Scientist: The target is a PqqD family protein from unclassified Bacteroidota: MKSDYLNNDVIQRNPKLLSSQIDGETIMMNMHDGNYYGLNEIASRIWEVIEKPVEFNQLVETLLSEFDVEQETCTKDVSLFLKQLEQKKLIIVTNQNG

The starting nanobody, numbered sequentially, is: QVQLVESGGGLVQAGGSLRLSCAASGSISNIFPKGWYRQAPGKERELVAAIFSGGSTIYADSVKGRFTISRDNAKNTVYLQMNSLKPEDTAVYYCNFNLRLNRGLLTETKAYWGKGTPVTVSS

The two are predicted to dock like this:
Amino acid sequence: MKSDYLNNDVIQRNPKLLSSQIDGETIMMNMHDGNYYGLNEIASRIWEVIEKPVEFNQLVETLLSEFDVEQETCTKDVSLFLKQLEQKKLIIVTNQNG
Amino acid sequence: QVQLVESGGGLVQAGGSLRLSCAASGSISNIFPKGWYRQAPGKERELVAAIFSGGSTIYADSVKGRFTISRDNAKNTVYLQMNSLKPEDTAVYYCNFNLRLNRGLLTETKAYWGKGTPVTVSS
């Protein structure tokens, strides 16, 4: 299995986004471009965990402690989701080793 | 195809009021939020207010307590009541409707925009 994220990559929310629970969903929006994004229950938990910047392995460890899932599966699924967020500029990823 | 038509803009003195309207043509079953944005000359477009399908609203800090967003679902229309207007409210105001595109971990919307209605607040 391949991961595009290194264990010490720092994951953080894009600070220009607003997010809130609205009508039972987590909604994210950029205040300038009119685009809205919704997160389901699992994705909302990941969004909560990265409220403050967190290293990738710490994010995975947190989810493993909360969900009954194998480490390889969790790492793969989180990586795929984070790629979607990064492509939409909803998060910022900082590589600590360059 | 969705078309949005704004109305209600104009020139008003500081302290005055205006009511903007935006009517949508066409049938949209998956409207996620409706809202108003504004753009002053030389600045980026910014959110003013949004109303969601369940009735929840959000406002920019600069307009809270002065502006009210509302809707009439039977007419596919969204309104912005602007009270206690200030010169810094001068901008072109744009109506925005969003169509939900998908379901899953991350859902996205397609934004539709009106052509804009100018508002000028004189001192």
């Amino acid at each position: 299995m391949k991961s595009d994220y290194l264990n010490n990559d720092v994951i953080q929310r894009n600070p220009k986004l607003l997010s809130s629970q609205i009508d039972g969903e987590t909604i994210m929006m950029n205040m300038h471009d009119g685009n809205y994004y919704g997160l389901n229950e699992i994705a909302s938990r990941i969004w909560e965990v990265i409220e403050k910047p967190v290293e990738f392995n710490q994010l995975v460890e947190t989810l493993l402690s909360e969900f009954d899932v194998e480490q390889e599966t969790c790492t793969k699924d989180v990586s795929l989701f984070l790629k979607q967020l990064e492509q939409k500029k909803l998060i910022i990823v900082t590589n600590q080793n360059g | 195809q969705v078309q949005l038509v704004e109305s209600g803009g104009g020139l008003v003195q500081a302290g005055g009021s205006l009511r903007l309207s935006c009517a949508a043509s066409g049938s949209i079953s998956n409207i996620f939020p409706k809202g108003w944005y504004r753009q002053a000359p030389g600045k980026e477009r910014e959110l003013v207010a949004a109303i969601f399908s369940g009735g929840s609203t959000i406002y920019a800090d600069s307009v809270k307590g002065r502006f009210t967003i509302s809707r009439d679902n039977a007419k596919n229309t969204v309104y912005l009541q602007m009270n206690s207007l200030k010169p810094e409210d001068t901008a072109v105001y744009y109506c925005n409707f969003n169509l939900r595109l998908n379901r899953g971990l991350l859902t996205e919307t397609k934004a539709y925009w009106g052509k804009g209605t100018p508002v000028t607040v004189s001192s």

Where do they meet?

Colleague: The binder's CDR3 pairs backbone to backbone along target Y36, G38 and N40, reaching helix residues I42, A43, F81, Q84, L85 and K88. CDR1 and CDR2 cover target I22, I27 and Y36, while the framework meets target M31, H32 and G34. All structures and outcomes here are computed, with no experimental measurement behind them.

Scientist: What would you expect L105S+T107S to do to binding?

Colleague: Probably strengthen it, by the prediction, so this variant becomes the parent. In CDR3, S105 gives up leucine's packing on target I42 and A43, keeps F81 and adds a hydrogen bond to N40. Both positions retain their backbone pairing. The new bond may help, but neither mutation is tested alone.

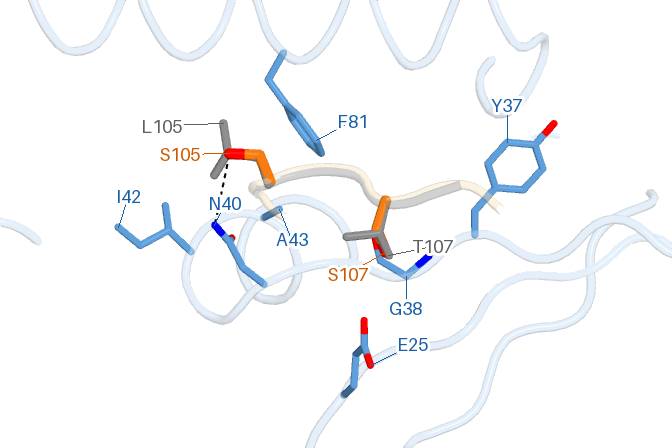
L105S+T107S near target G38, N40 and F81, with old side chains gray, new ones orange and target residues blue. These views use one predicted model apiece and draw its polar contacts as dashes; the discussion ignores those that don't recur across predictions.

Scientist: Would K34M+S105G bind any differently from that parent?

Colleague: Yes, more weakly in the model, so the parent stays. CDR1 position 34 has no steady target contact either way. Lacking a side chain, G105 holds only its backbone bond to target N40 and loses F81. Framework contacts with target M31, H32 and G34 also disappear.

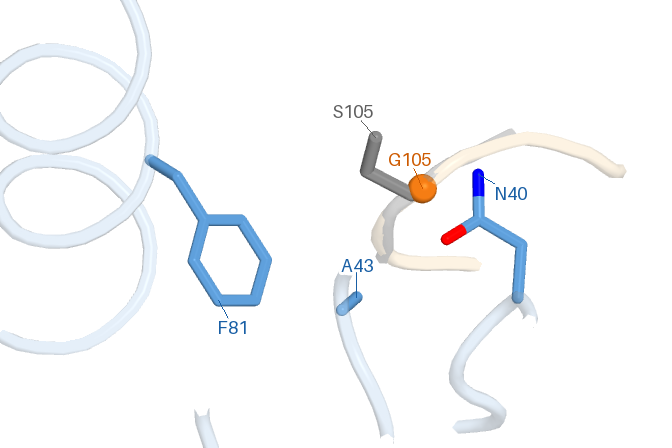
S105G beside target N40, A43 and F81.

Scientist: Is binding better or worse after P33N+K34M+A111R?

Colleague: Predicted to be better, and all three carry forward. In CDR1, N33 rests on target Y36 as proline did, and M34 still makes no steady contact. In CDR3, A111 only grazed target G34 and N35, whereas the longer R111 packs on both and hydrogen-bonds to N35 and the D33 backbone. That plausibly outweighs a few lost CDR3 contacts, though arginine's share isn't isolated.

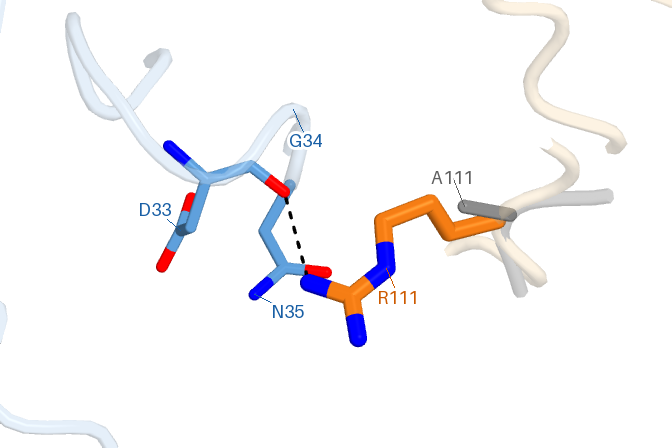
A111R beside target D33, G34 and N35.

Scientist: How does N33Y+T109I affect affinity?

Colleague: Computed affinity falls sharply. Y33 trades target Y36 for I27. In CDR3, I109 packs on target Y36 and Y37 and pairs backbones with Y36, but lacks threonine's hydrogen-bonding hydroxyl. The pose shifts, separating binder F32 from target Y36 and binder Y37 from target H32 and G34. The added bulk may displace the binder.

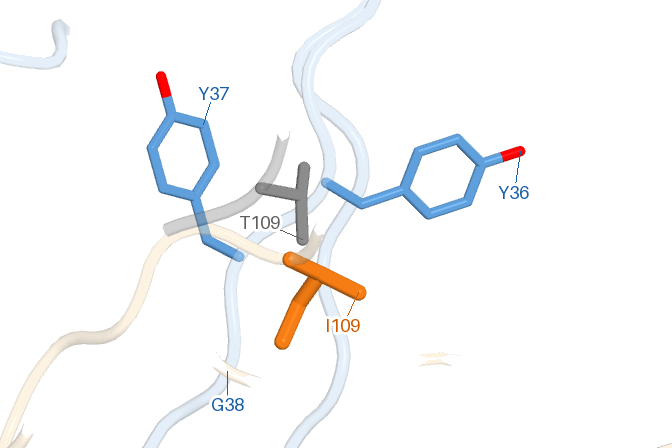
T109I beside target Y36, Y37 and G38.

Scientist: What is the expected outcome of F32I+F52Y+S105T?

Colleague: Likely far weaker binding, with no reliable pose. In the parent, CDR1's F32 and CDR2's F52 both lie against target I27 and Y36, and S105 touches F81. Removing one ring and adding a hydroxyl to the other may spoil that hydrophobic fit, although T105 could contribute.

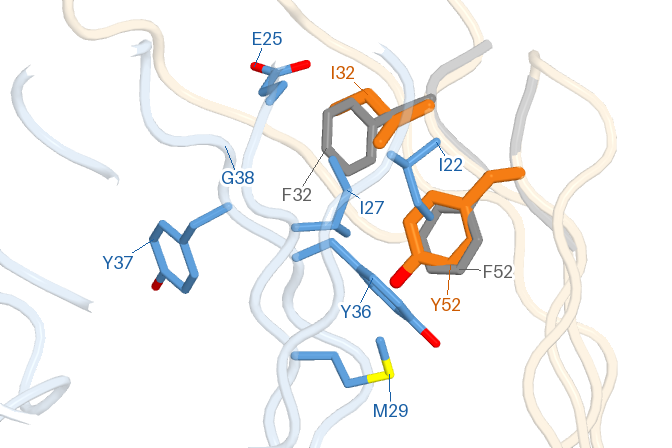
F32I+F52Y laid onto the parent's pose, near target I22, I27 and Y36.

Scientist: What might N96D+N98Q do?

Colleague: Probably weaken binding greatly, the model says. At the base of CDR3, D96 loses asparagine's faint contact with target G34 and Y36. The longer Q98 moves its hydrogen bond from the target's G34 backbone to that of Y36, and binder Y37 loses its hold on target H32, G34 and Y36. The extra length or the new charge could be responsible.

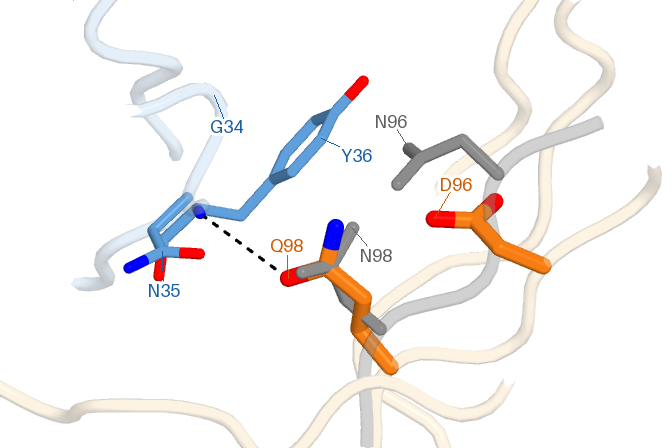
N96D+N98Q beside target G34, N35 and Y36.

Scientist: Would F32W+N98M+S107Y change binding?

Colleague: Yes, it is predicted to be much weaker. W32 reaches target T26 and G38 but leaves Y36, and M98 cannot reproduce asparagine's hydrogen bond to G34. Y107 adds contacts with target E25, L39 and N40, while binder N33 and Y37 lose packing. Gains around the larger rings apparently don't repay the losses near target G34 and Y36.

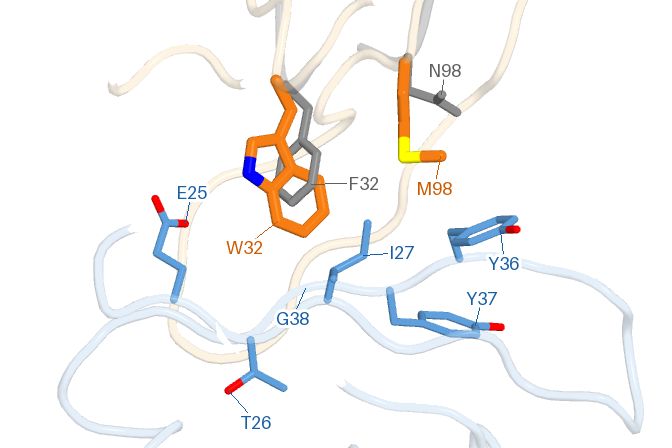
F32W+N98M near target T26, I27 and Y36, with the old binder laid onto the new pose.

Scientist: Better or worse with A50D+G54Y+G104R?

Colleague: Far worse, as modelled, with no trustworthy pose. In the parent's CDR2, A50 packs on target Y36 and G54 skims D23, while CDR3's G104 skims N40. A charge against the ring may be costly, as may replacing glycines that let loops turn tightly.

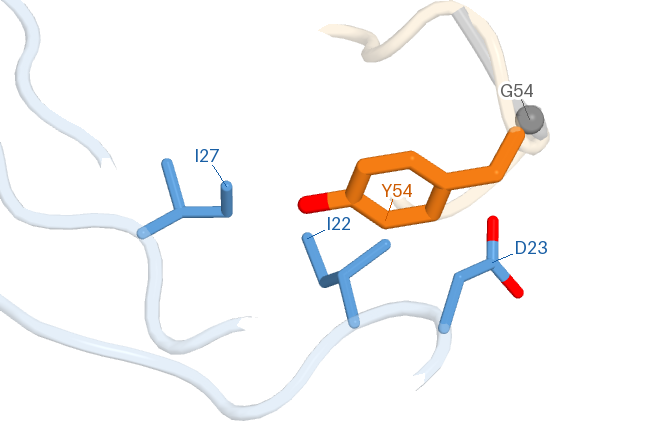
G54Y laid onto the parent's pose, near target I22, D23 and I27.

Scientist: How does affinity respond to S56G+S105M?

Colleague: Predicted affinity increases, making this the parent. In CDR2, G56 exchanges serine's packing on target I22 for a backbone hydrogen bond to D23, and binder I58 now contacts I22. M105 keeps the backbone pairing and F81 contact, adding packing on target N40, I42 and A43. Flexible methionine seems suited to that mostly hydrophobic helical surface, though either mutation could supply the gain.

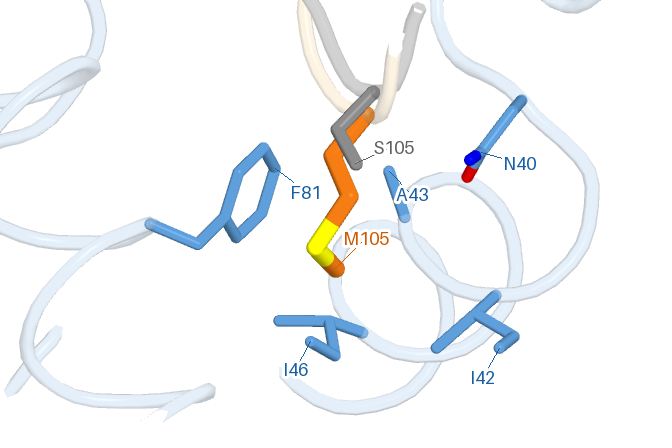
S105M beside target N40, I42, A43 and F81.

Scientist: How should F52M+G104I compare with the new parent?

Colleague: Binding is likely much impaired, and the prediction finds no convincing pose. F52 spans target I22, I27 and Y36, which a flexible chain may cover less well than a flat ring. Branched I104 could also strain CDR3 beside target N40.

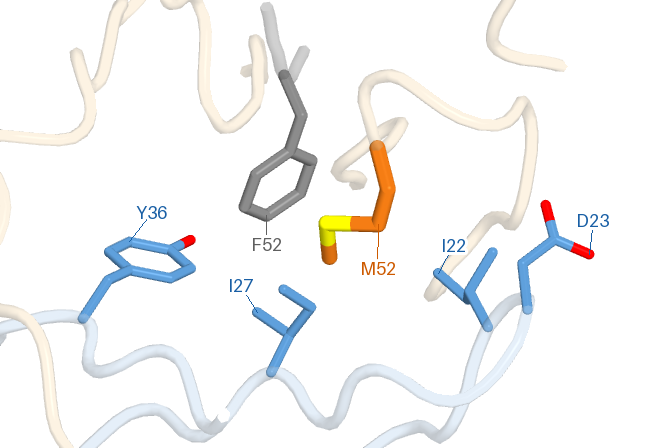
F52M beside target I22, I27 and Y36.

Scientist: What would you expect from F52W+R100N?

Colleague: Probably a large loss of binding, by the model. W52 touches the same three target residues as phenylalanine. In CDR3, short, neutral N100 loses arginine's salt bridge to target E25, and binder N98 loses its bond to G34. The missing charge is the clearer suspect, but tryptophan isn't cleared.

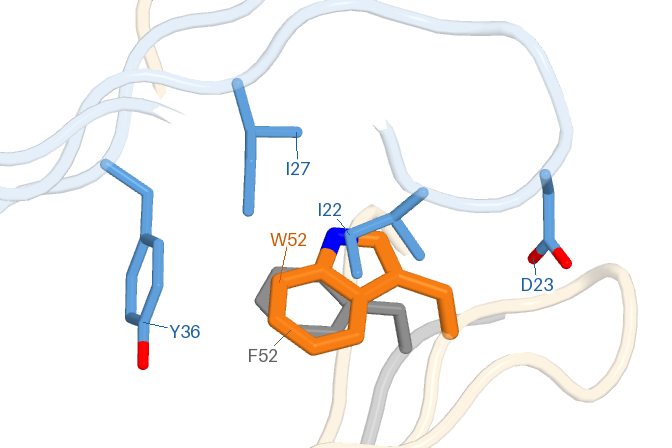
F52W beside target I22, I27 and Y36.

Scientist: Would N98M+R100T bind differently?

Colleague: Yes, far more weakly in the prediction, without a dependable pose. Methionine lacks the amide that bonds to target G34, and threonine lacks the charge that pairs with E25. Both positions have now failed twice or more, suggesting these polar links matter.

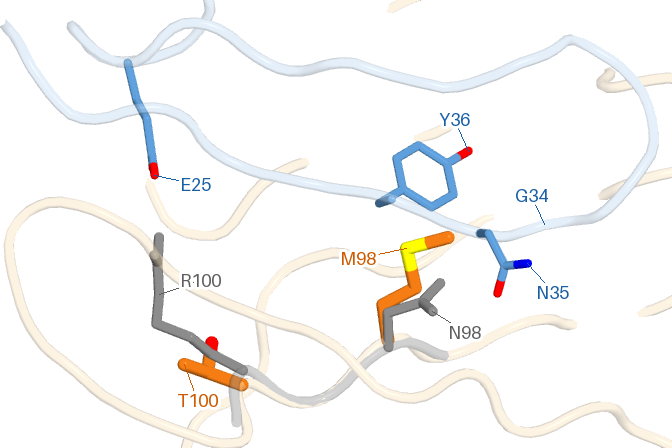
N98M+R100T laid onto the parent's pose, near target E25, G34 and Y36.

Scientist: Is N33L+G54S better or worse?

Colleague: Much worse, computationally, and the pose is uncertain. In the parent, N33 packs on target Y36 and the G54 backbone bonds to D23. Leucine may fit poorly against the ring, or serine may disturb the CDR2 turn.

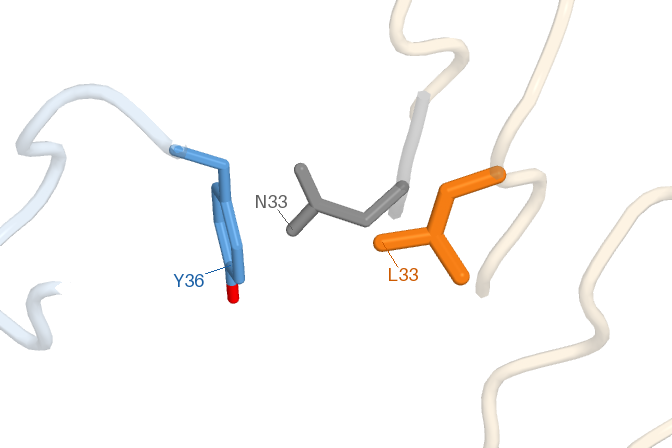
N33L beside target Y36.

Scientist: What does G56S+G104K do to affinity?

Colleague: Modelled affinity decreases. S56 only brushes target I22 and D23, losing glycine's backbone bond, and binder I58 leaves I22. K104 remains as marginal to target N40 as glycine was. The contacts point toward position 56, without excluding lysine.

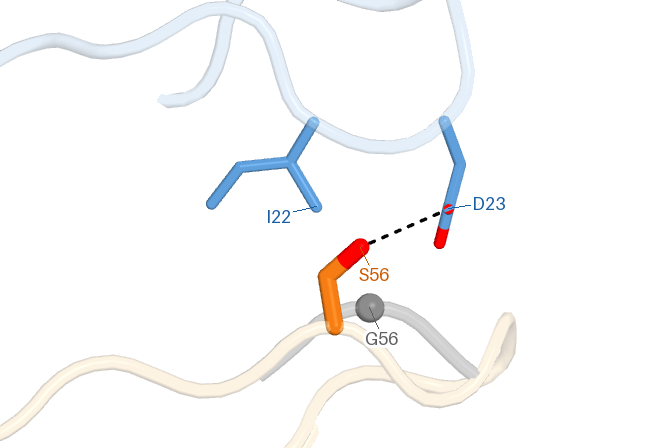
G56S beside target I22 and D23.

Scientist: What is the expected result of N33P+M105L+S107T?

Colleague: Likely much weaker binding than the parent's. These starting residues keep nearly the same contacts: P33 with target Y36, T107 with G38, and L105 with I42, A43 and F81. Position 105 stops packing on target N40, and binder Y37 leaves target H32, but that hardly explains so large a drop.

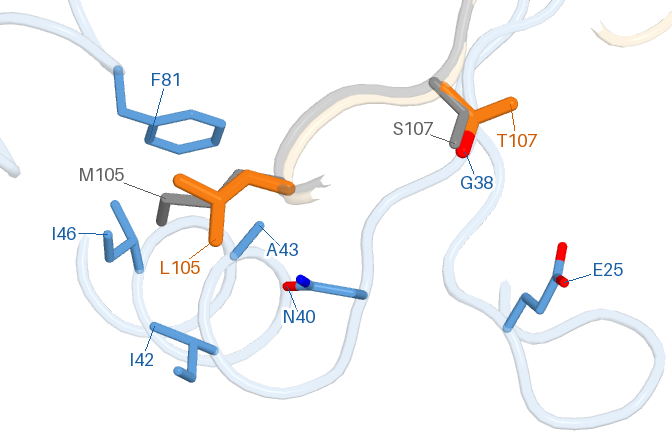
M105L+S107T near target G38, N40, I42 and F81.

Scientist: What might S53N+G55I+L106A do?

Colleague: Probably weaken binding severely, the prediction suggests. In CDR2, N53 stays at the fringe of target D23, while I55 gains a backbone bond to it. In CDR3, L106 packed among target Y37, Q84, L85 and L90, and alanine is too short to do more than graze that pocket. Emptying it is the likeliest cost.

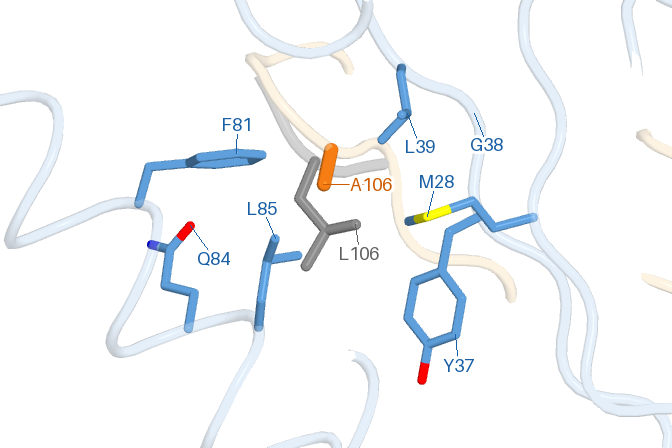
L106A near target Y37, Q84 and L85.

Scientist: Would F32S+N33F make a difference?

Colleague: Yes, predicted binding is far weaker, with no settled pose. Serine removes the ring that covers target I27, Y36 and G38. A ring at neighbouring position 33 apparently cannot stand in for it, and may itself crowd target Y36.

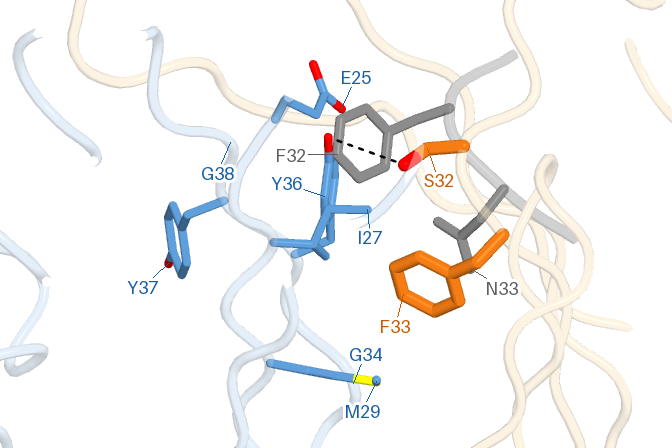
F32S+N33F near target I27, Y36 and G38.

Scientist: Which design comes out best overall?

Colleague: The parent carrying P33N+K34M+S56G+L105M+T107S+A111R. It has a confidently modelled interface and is predicted to bind far better than the start: QVQLVESGGGLVQAGGSLRLSCAASGSISNIFNMGWYRQAPGKERELVAAIFSGGGTIYADSVKGRFTISRDNAKNTVYLQMNSLKPEDTAVYYCNFNLRLNRGMLSETKRYWGKGTPVTVSS

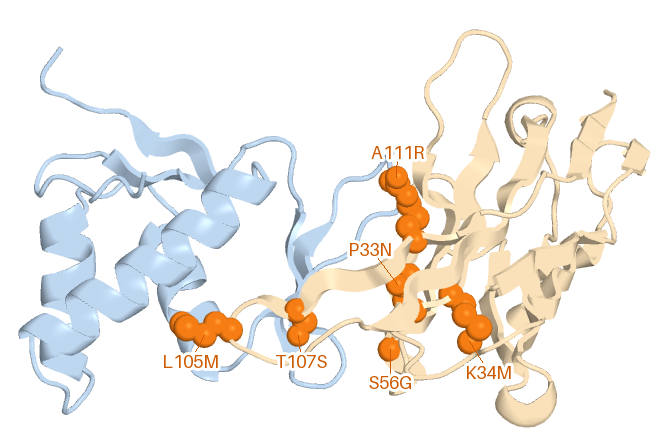
The final complex, with the target pale blue, the binder pale orange and side chains that differ from the start as orange spheres.

Scientist: So what does this target want from a binder?

Colleague: The predictions favor CDR3 backbone pairing with target G38 and N40, with binder M105 against I42, A43 and F81, and L106 filling the pocket by L85. They favor phenylalanines at binder 32 and 52 over target I27 and Y36, compact residues at 33 and 107, and glycines at 54 and 56 beside target D23.

The favored polar links are binder N98 to target G34, R100 to E25, T109 to Y36, and R111 to D33 and N35. Framework Y37 should stay against target H32 and G34, since many weaker variants loosen that contact.

Avoid removing those links, shrinking L106, or adding bulk at binder 33, 54 or 104. Because every variant combines mutations, these single-position preferences remain inferences.